The target is a sulfurtransferase TusA family protein from Gammaproteobacteria; the sequence may be one domain of it.

Target sequence: MTAPTTVDARGLLCPMPVIRVQDKARGLSSGSRLELLATDAGVHVDVPAWCRVHGHVVKACYEQDGEISMLIELGGALPGNNP

Starting binder, a nanobody, with residues numbered straight along the chain shown: QVQLQESGGGLVQAGGSLRLSCAASGGLSSFDAVAWFRQAPGKAREFAAGIEVRGGRTDYEDSVKGRFTISRDNAKNTMYLQMNSLKPEDTAVYYCAAGKLITAAAGQTYFFYSYWGKGTQVTVSS

Co-folded model of the target and the binder:
């Protein structure tokens, strides 16, 4: 039961949140989970695009008090409809 | 305007069961998915279980899979969480959430939960 690694990108404008997620992901293995904290709604565009290219999946996403939490699971699976 | 109201929380001994309810004023059909999140003291809020409003597809966090069952009653505009085999680590405030589908480039989709209830406390004693 592993807590996700947190990437704090609140206050940053796109594309900075997805760049921080990408940088953190380099040190993590397939199956790892990242929680992105952000305030720029552009993450709904940038992060899924990054996930699609790399085989990652947005597992959960929510907003509370203007802050977005996006849970990402890093893939090692083939591109398509599987994580 | 939409309001979510949880009920059914309480104190229960380990191994016991509880059933949480979430009533959606304005109806469930205005959302694409509904879910339960939970937050233990000093911890981040985490997804526990979700259900698609139209297709009924469910999703569970690994730590609750096999023990929790999410369901909905569209006629009553109510979502339920049946919680069995409860453990002390399930102790948390449970929040009902509702969300809409985000469709990203190349067809990747996920649910974005931005509507919340006030929460109901679940305490599991050993």
């Amino acid at each position: 039961m592993t807590a996700p690694t947190t990437v704090d990108a609140r206050g940053l404008l796109c594309p900075m949140p997805v760049i921080r997620v990408q940088d953190k992901a380099r040190g993590l293995s397939s199956g790892s989970r990242l929680e992105l904290l952000a305030t720029d709604a552009g993450v709904h565009v940038d992060v899924p695009a990054w996930c699609r290219v790399h085989g990652h999946v947005v597992k959960a996403c929510y907003e509370q008090d203007g802050e977005i939490s996006m849970l990402i699971e890093l893939g090692g699976a083939l591109p398509g409809n599987n994580p | 305007q939409v309001q979510l109201q949880e009920s059914g929380g309480g104190l229960v001994q380990a191994g016991g069961s509880l059933r949480l309810s979430c009533a959606a004023s304005g109806g469930l059909s205005s959302f694409d998915a509904v879910a339960w999140f939970r937050q233990a003291p000093g911890k981040a809020r985490e997804f526990a279980a979700g259900i698609e409003v139209r297709g009924g597809r469910t999703d569970y966090e690994d730590s609750v899979k096999g023990r929790f069952t999410i369901s909905r009653d569209n006629a009553k505009n109510t979502m339920y969480l049946q919680m069995n085999s409860l453990k002390p680590e399930d102790t948390a405030v449970y929040y009902c959430a509702a969300g809409k589908l985000i469709t990203a480039a190349a067809g990747q989709t996920y649910f974005f939960y931005s509507y919340w209830g006030k929460g109901t406390q679940v305490t599991v004693s050993s």

Every structure and every effect on binding here comes from a structure prediction model, so treat them as plausible guesses, not as measurements.

**Mutant 1: Q108M**

The first change is Q108M, in CDR3 of the binder. This mutant scores above the starting design and becomes the running best. In the start, Gln108 packs against the target's Pro48, and its side chain hydrogen-bonds to the backbone of the target's His56. Met108 gives up that hydrogen bond but keeps Pro48 and adds contacts with Cys51 and Arg52 of the target. A likely reason is that a flexible, greasy side chain suits this patch better than a polar amide does.

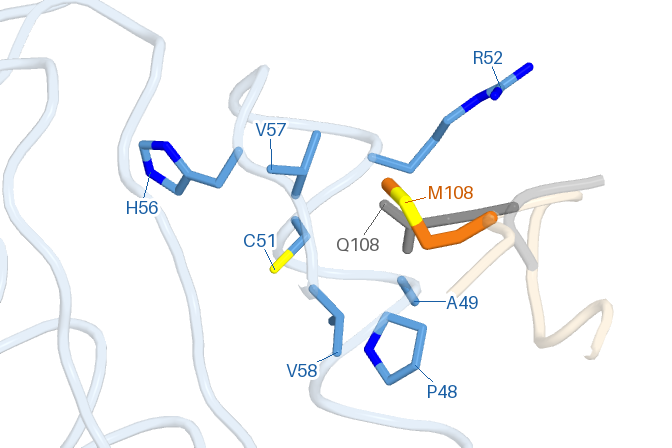
Close-up of Q108M, with the old side chain in gray, the new one in orange and target residues, including Pro48, Cys51, Arg52 and His56, in blue. These views use one predicted model apiece and draw its polar contacts as dashes; the text goes by what most predictions agree on, which may be fewer bonds.

**Mutant 2: Y110L**

Next comes Y110L, also in CDR3 and made on the Q108M design. It scores far below the running best, so Tyr110 stays. Tyr110 hydrogen-bonds to the target's His44 and packs on Pro48, Val58, Cys61 and Met70. With leucine, the model no longer settles on a reliable placement, so there are no new contacts to read. Leucine is greasy but has neither a ring nor a hydroxyl, and the site may need one or both.

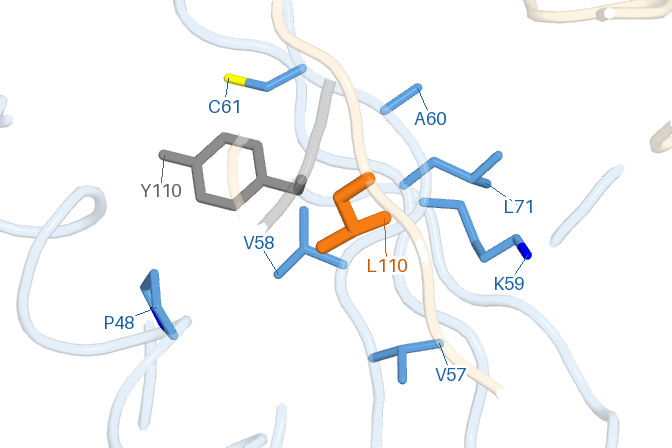
Close-up of Y110L, laid onto the earlier design's pose, with Pro48, Val58, Cys61 and Leu71 among the target residues drawn.

**Mutant 3: F112D**

The change here is F112D, two positions further along CDR3. By the model, this mutant is far less likely to bind than the running best, and it is dropped. Phe112 lies against His44, Cys61, Tyr62 and Glu63 of the target. Once it is aspartate, the predicted complex loses any dependable arrangement. Asp is small and negatively charged, so it cannot replace the ring's packing, and the nearby Glu63 carries the same charge, which probably makes matters worse.

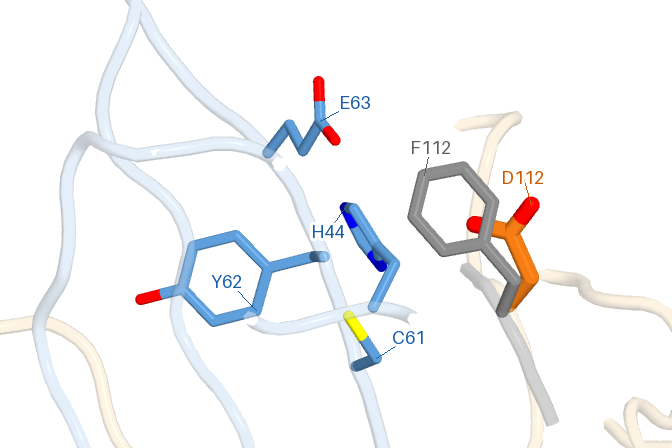
Close-up of F112D, laid onto the earlier design's pose, with the target's His44, Cys61, Tyr62 and Glu63.

**Mutant 4: F112W**

Position 112 again, now with a larger aromatic: F112W. It too scores far below the running best, and phenylalanine is kept. The contacts alone would not lead you to expect this. Trp112 still touches His44, Cys61, Tyr62 and Glu63 of the target, and it even gains a hydrogen bond to Glu63. Perhaps the bulkier ring system fits poorly here, but the listed contacts do not show that.

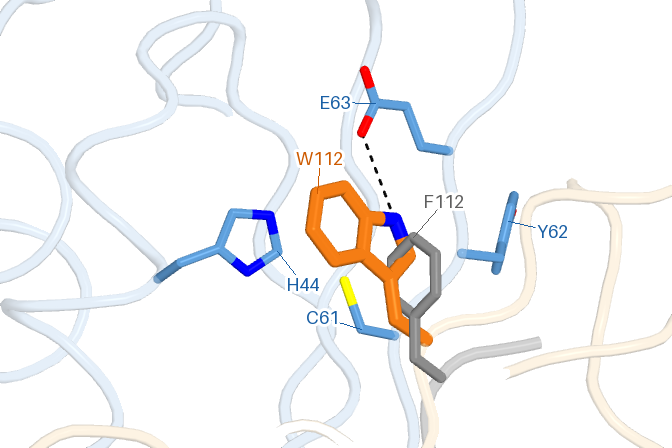
Close-up of F112W, with the target's His44, Cys61, Tyr62 and Glu63.

**Mutant 5: Y113S**

This change, Y113S, swaps the neighboring CDR3 tyrosine for a small polar residue. The mutant lands far below the running best and is not carried forward. In the running best, Tyr113 packs on the target's Ala60, and its backbone pairs with the backbone of Cys61. Serine leaves the model without a trustworthy pose. Since any residue can offer a backbone, the likelier loss is the large aromatic side chain.

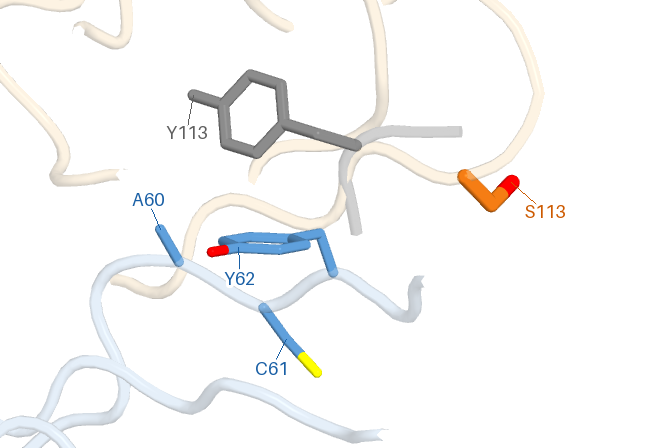
Close-up of Y113S, laid onto the earlier design's pose, with the target's Ala60, Cys61 and Tyr62.

**Mutant 6: S114G**

S114G sits near the end of CDR3. This mutant scores above the running best and replaces it, so the design now carries Q108M and S114G. Neither Ser114 nor Gly114 has a lasting contact with the target, so the interface offers no explanation. Glycine is the more flexible residue, and that might help the loop settle, but this is only a guess.

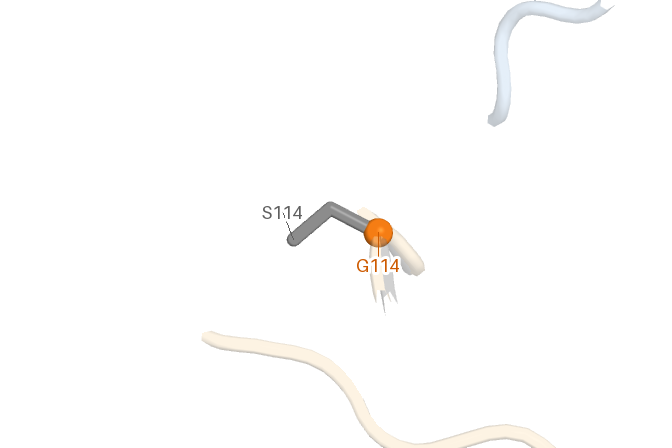
Close-up of S114G, where no target residue is close enough to be drawn.

**Mutant 7: G107I**

Now a glycine in the middle of CDR3 gains a bulky side chain: G107I. The model puts it far below the running best, and Gly107 stays. Gly107 makes only a slight contact with the target's Arg52, so little direct binding is at stake. Even so, the isoleucine version has no pose the model can stand behind. Probably there is no room for a branched, greasy side chain at this point in the loop.

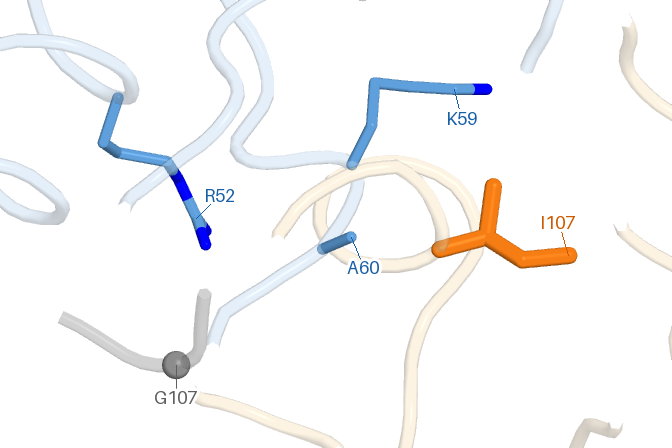
Close-up of G107I, laid onto the earlier design's pose, with the target's Arg52, Lys59 and Ala60.

**Mutant 8: A106S**

One position earlier in CDR3, the change is A106S. It scores above the running best and is carried forward, joining Q108M and S114G. Ala106 packs on the target's Arg52 and hydrogen-bonds to it through its own backbone. Ser106 gives up both and rests on Ala49 of the target instead. Elsewhere, Tyr110 of the binder now reaches the target's Met70, and Phe112 reaches His44. The gain may come from those two neighbors sitting better, rather than from the serine itself.

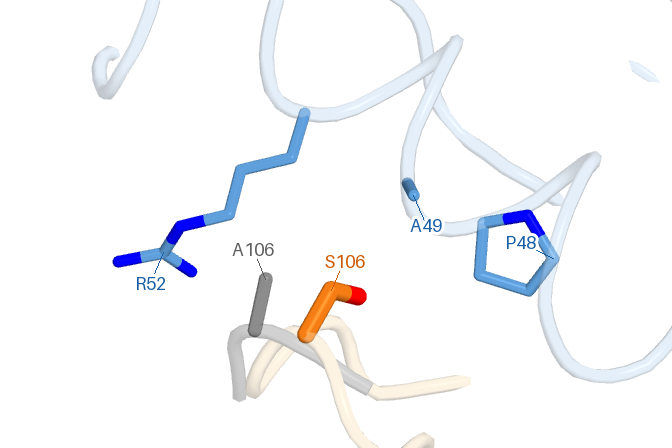
Close-up of A106S, with the target's Pro48, Ala49 and Arg52.

**Mutant 9: Y110H**

Y110H returns to the central tyrosine, this time with a smaller, more polar ring. The mutant is far less likely to bind than the running best, by the model, and Tyr110 remains. Of the contacts Tyr110 makes with His44, Pro48, Val58, Cys61 and Met70 of the target, only the one with Val58 survives. Binder residues Asp62 and Phe112 also let go of the target's Met1 and His44, while Arg45 picks up a hydrogen bond to Gln64. A ring alone, then, does not seem to be enough; histidine is probably too small and polar to fill the space.

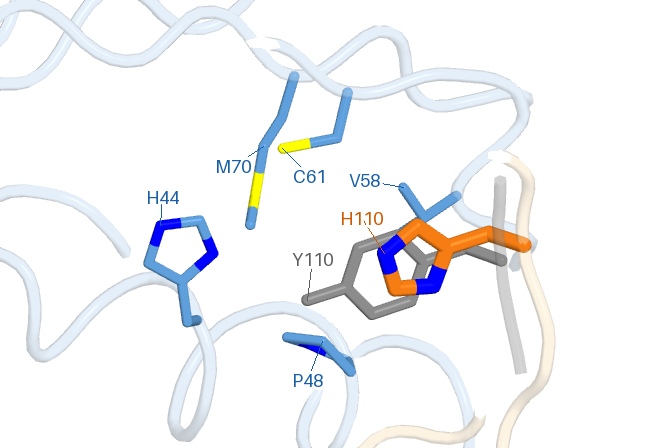
Close-up of Y110H, with the target's His44, Pro48, Val58, Cys61 and Met70.

**Mutant 10: A104D**

At the start of the CDR3 contact stretch, A104D puts a negative charge in place of a methyl group. This mutant scores plainly below the running best, though it does not collapse the way some others do, and Ala104 is kept. Asp104 still packs on the target's Pro48. The losses are elsewhere: Tyr110 drops its hydrogen bond to His44 and its contact with Met70, and the binder's Asp62 leaves Met1. A charged group against a greasy proline is a poor match, which may be what disturbs the neighbors.

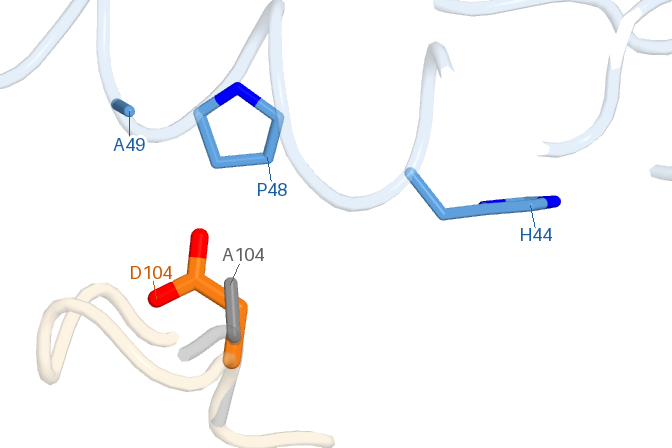
Close-up of A104D, with the target's His44, Pro48 and Ala49.

**Mutant 11: Y110S**

The change is Y110S, which cuts the central tyrosine down to a small hydroxyl-bearing side chain. It falls far below the running best and goes no further. The tyrosine's hydrogen bond to His44 and its packing on Pro48, Val58, Cys61 and Met70 have no reliable successor, because the model finds no convincing pose. Serine keeps a hydroxyl but lacks the bulk, which suggests that a hydroxyl by itself cannot hold this spot.

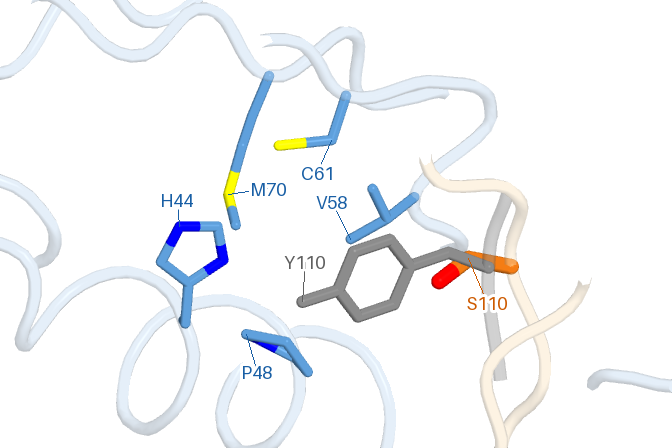
Close-up of Y110S, laid onto the earlier design's pose, with the target's His44, Pro48, Val58, Cys61 and Met70.

**Mutant 12: R57N**

R57N moves to CDR2, replacing a long, positively charged side chain with a short, neutral one. The score is essentially level with the running best, which stays as it is. Neither Arg57 nor Asn57 holds any lasting contact with the target. That fits the flat result: a side chain that takes no part in the interface has little to lose there.

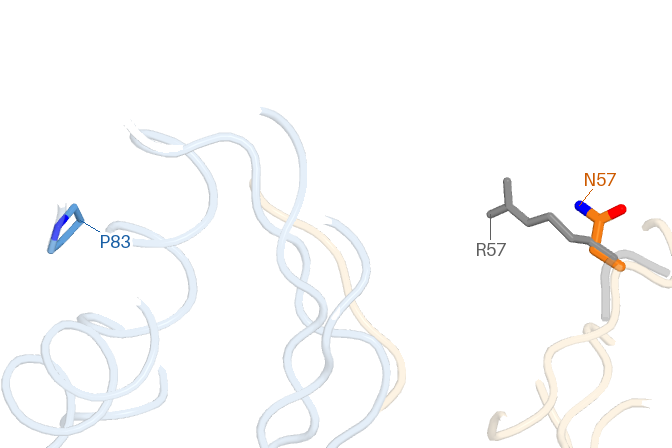
Close-up of R57N, with the target's Pro83.

**Mutant 13: Y110N**

Here the central tyrosine becomes asparagine: Y110N. The model again rates the mutant far below the running best, and tyrosine holds its place. The contacts at stake are the same, namely the hydrogen bond to the target's His44 and the packing on Pro48, Val58, Cys61 and Met70. No dependable pose comes out with Asn110. A small, polar amide probably cannot cover the greasy part of this site.

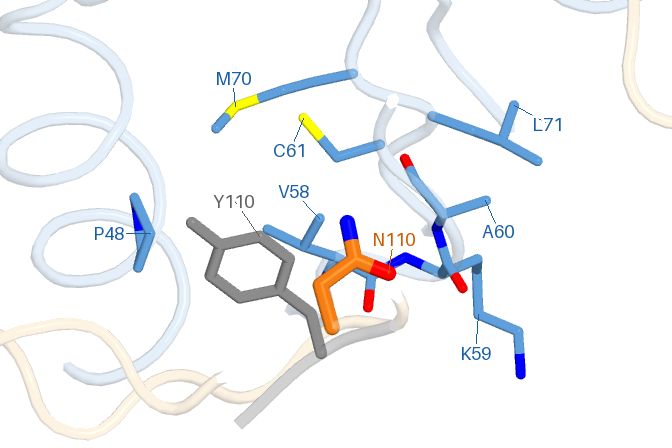
Close-up of Y110N, laid onto the earlier design's pose, with Pro48, Val58, Cys61 and Met70 among the target residues drawn.

**Mutant 14: F111K**

F111K swaps a greasy ring for a positive charge, right between Tyr110 and Phe112 in CDR3. It scores about even with the running best, so the design is left unchanged. Phe111 meets the target through its backbone, which pairs with the backbone of Cys61, and Lys111 keeps exactly that pairing. The side chain appears to matter little for binding here, which would explain why so drastic a swap costs nothing noticeable.

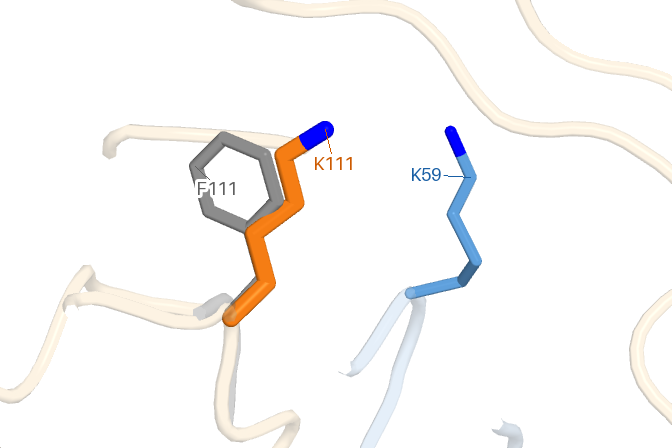
Close-up of F111K, with the target's Lys59.

**Mutant 15: R57Y**

Back in CDR2, R57Y tries a large aromatic where asparagine was tried before. Once more there is no real difference from the running best, and Arg57 stays. Arg57 has no steady contact with the target, and Tyr57 manages only a glancing one with Lys59. A touch that light probably adds too little to shift the prediction.

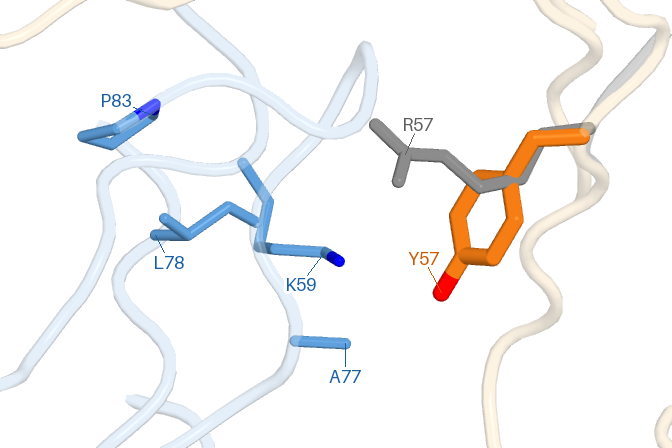
Close-up of R57Y, with the target's Lys59, Ala77, Leu78 and Pro83.

**Mutant 16: F112T**

With F112T, the CDR3 phenylalanine becomes a small, partly polar residue. The mutant scores far below the running best, and Phe112 is retained. Of the four target residues that Phe112 packs on, Thr112 keeps only Cys61; His44, Tyr62 and Glu63 are lost. Threonine is most likely too small to span this surface.

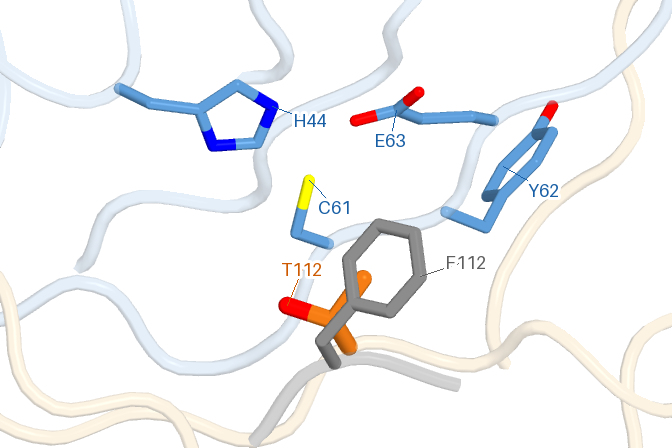
Close-up of F112T, with the target's His44, Cys61, Tyr62 and Glu63.

**Mutant 17: F112D**

This is F112D once more, now on a design that also carries S114G and A106S. It is again far less likely to bind than the running best, by the model, and is set aside. Phe112 still has its contacts with His44, Cys61, Tyr62 and Glu63 of the target, and aspartate again leaves no reliable pose. The two added changes do not rescue it, in keeping with a need for a greasy ring rather than a charge.

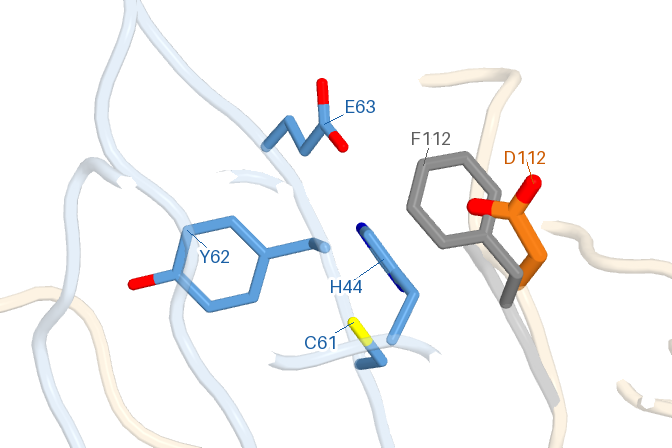
Close-up of F112D, laid onto the earlier design's pose, with the target's His44, Cys61, Tyr62 and Glu63.

**Mutant 18: D59G**

The change is D59G, in CDR2, which removes a side chain altogether. This mutant scores far below the running best, and Asp59 is kept. Asp59 forms salt bridges with two positively charged target residues, Arg33 and Lys59. Glycine has no charge to offer them, and the model loses its confident pose. Losing that charge pairing is the likely cause.

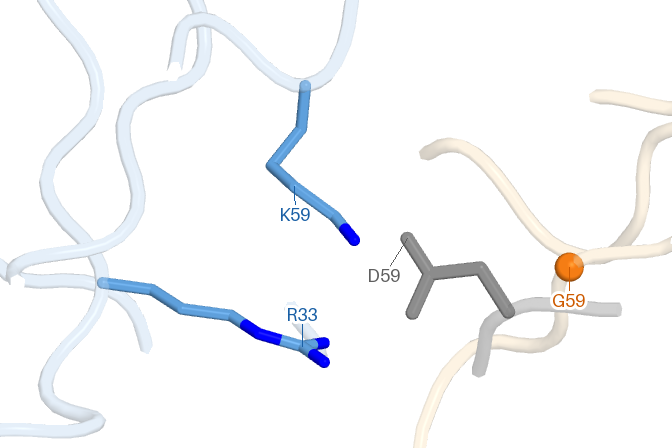
Close-up of D59G, with the target's Arg33 and Lys59.

**The overall best**

The best design is the start plus Q108M, S114G and A106S, and it scores far above the start.

Final binder: QVQLQESGGGLVQAGGSLRLSCAASGGLSSFDAVAWFRQAPGKAREFAAGIEVRGGRTDYEDSVKGRFTISRDNAKNTMYLQMNSLKPEDTAVYYCAAGKLITAASGMTYFFYGYWGKGTQVTVSS

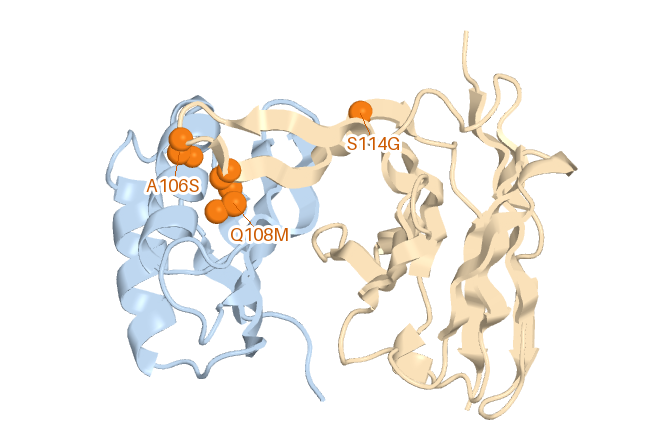
The whole final complex, with the target in pale blue, the binder in pale orange and the side chains that differ from the start as orange spheres.

**What this target wants from a binder**

The predictions favor a CDR3 that lays greasy and aromatic side chains over the target's His44, Pro48, Val58, Cys61, Tyr62 and Met70. Position 110 wants tyrosine: leucine, histidine, serine and asparagine all fall far short, so neither grease, a ring nor a hydroxyl is enough alone. Position 112 wants phenylalanine, since aspartate, threonine and even tryptophan fail. Tyrosine suits 113, though only serine was tried against it.

Around that core, methionine at 108 is favored over glutamine, next to Pro48, Cys51 and Arg52. Keep 104 small and uncharged, and avoid isoleucine at 107, where glycine does well. Serine at 106 and glycine at 114 both help, but the contacts explain the first only partly and the second not at all.

In CDR2, keep the negative charge at 59 to face the target's Arg33 and Lys59. Position 57 looks free to vary, and so does the side chain at 111, where the backbone does the work.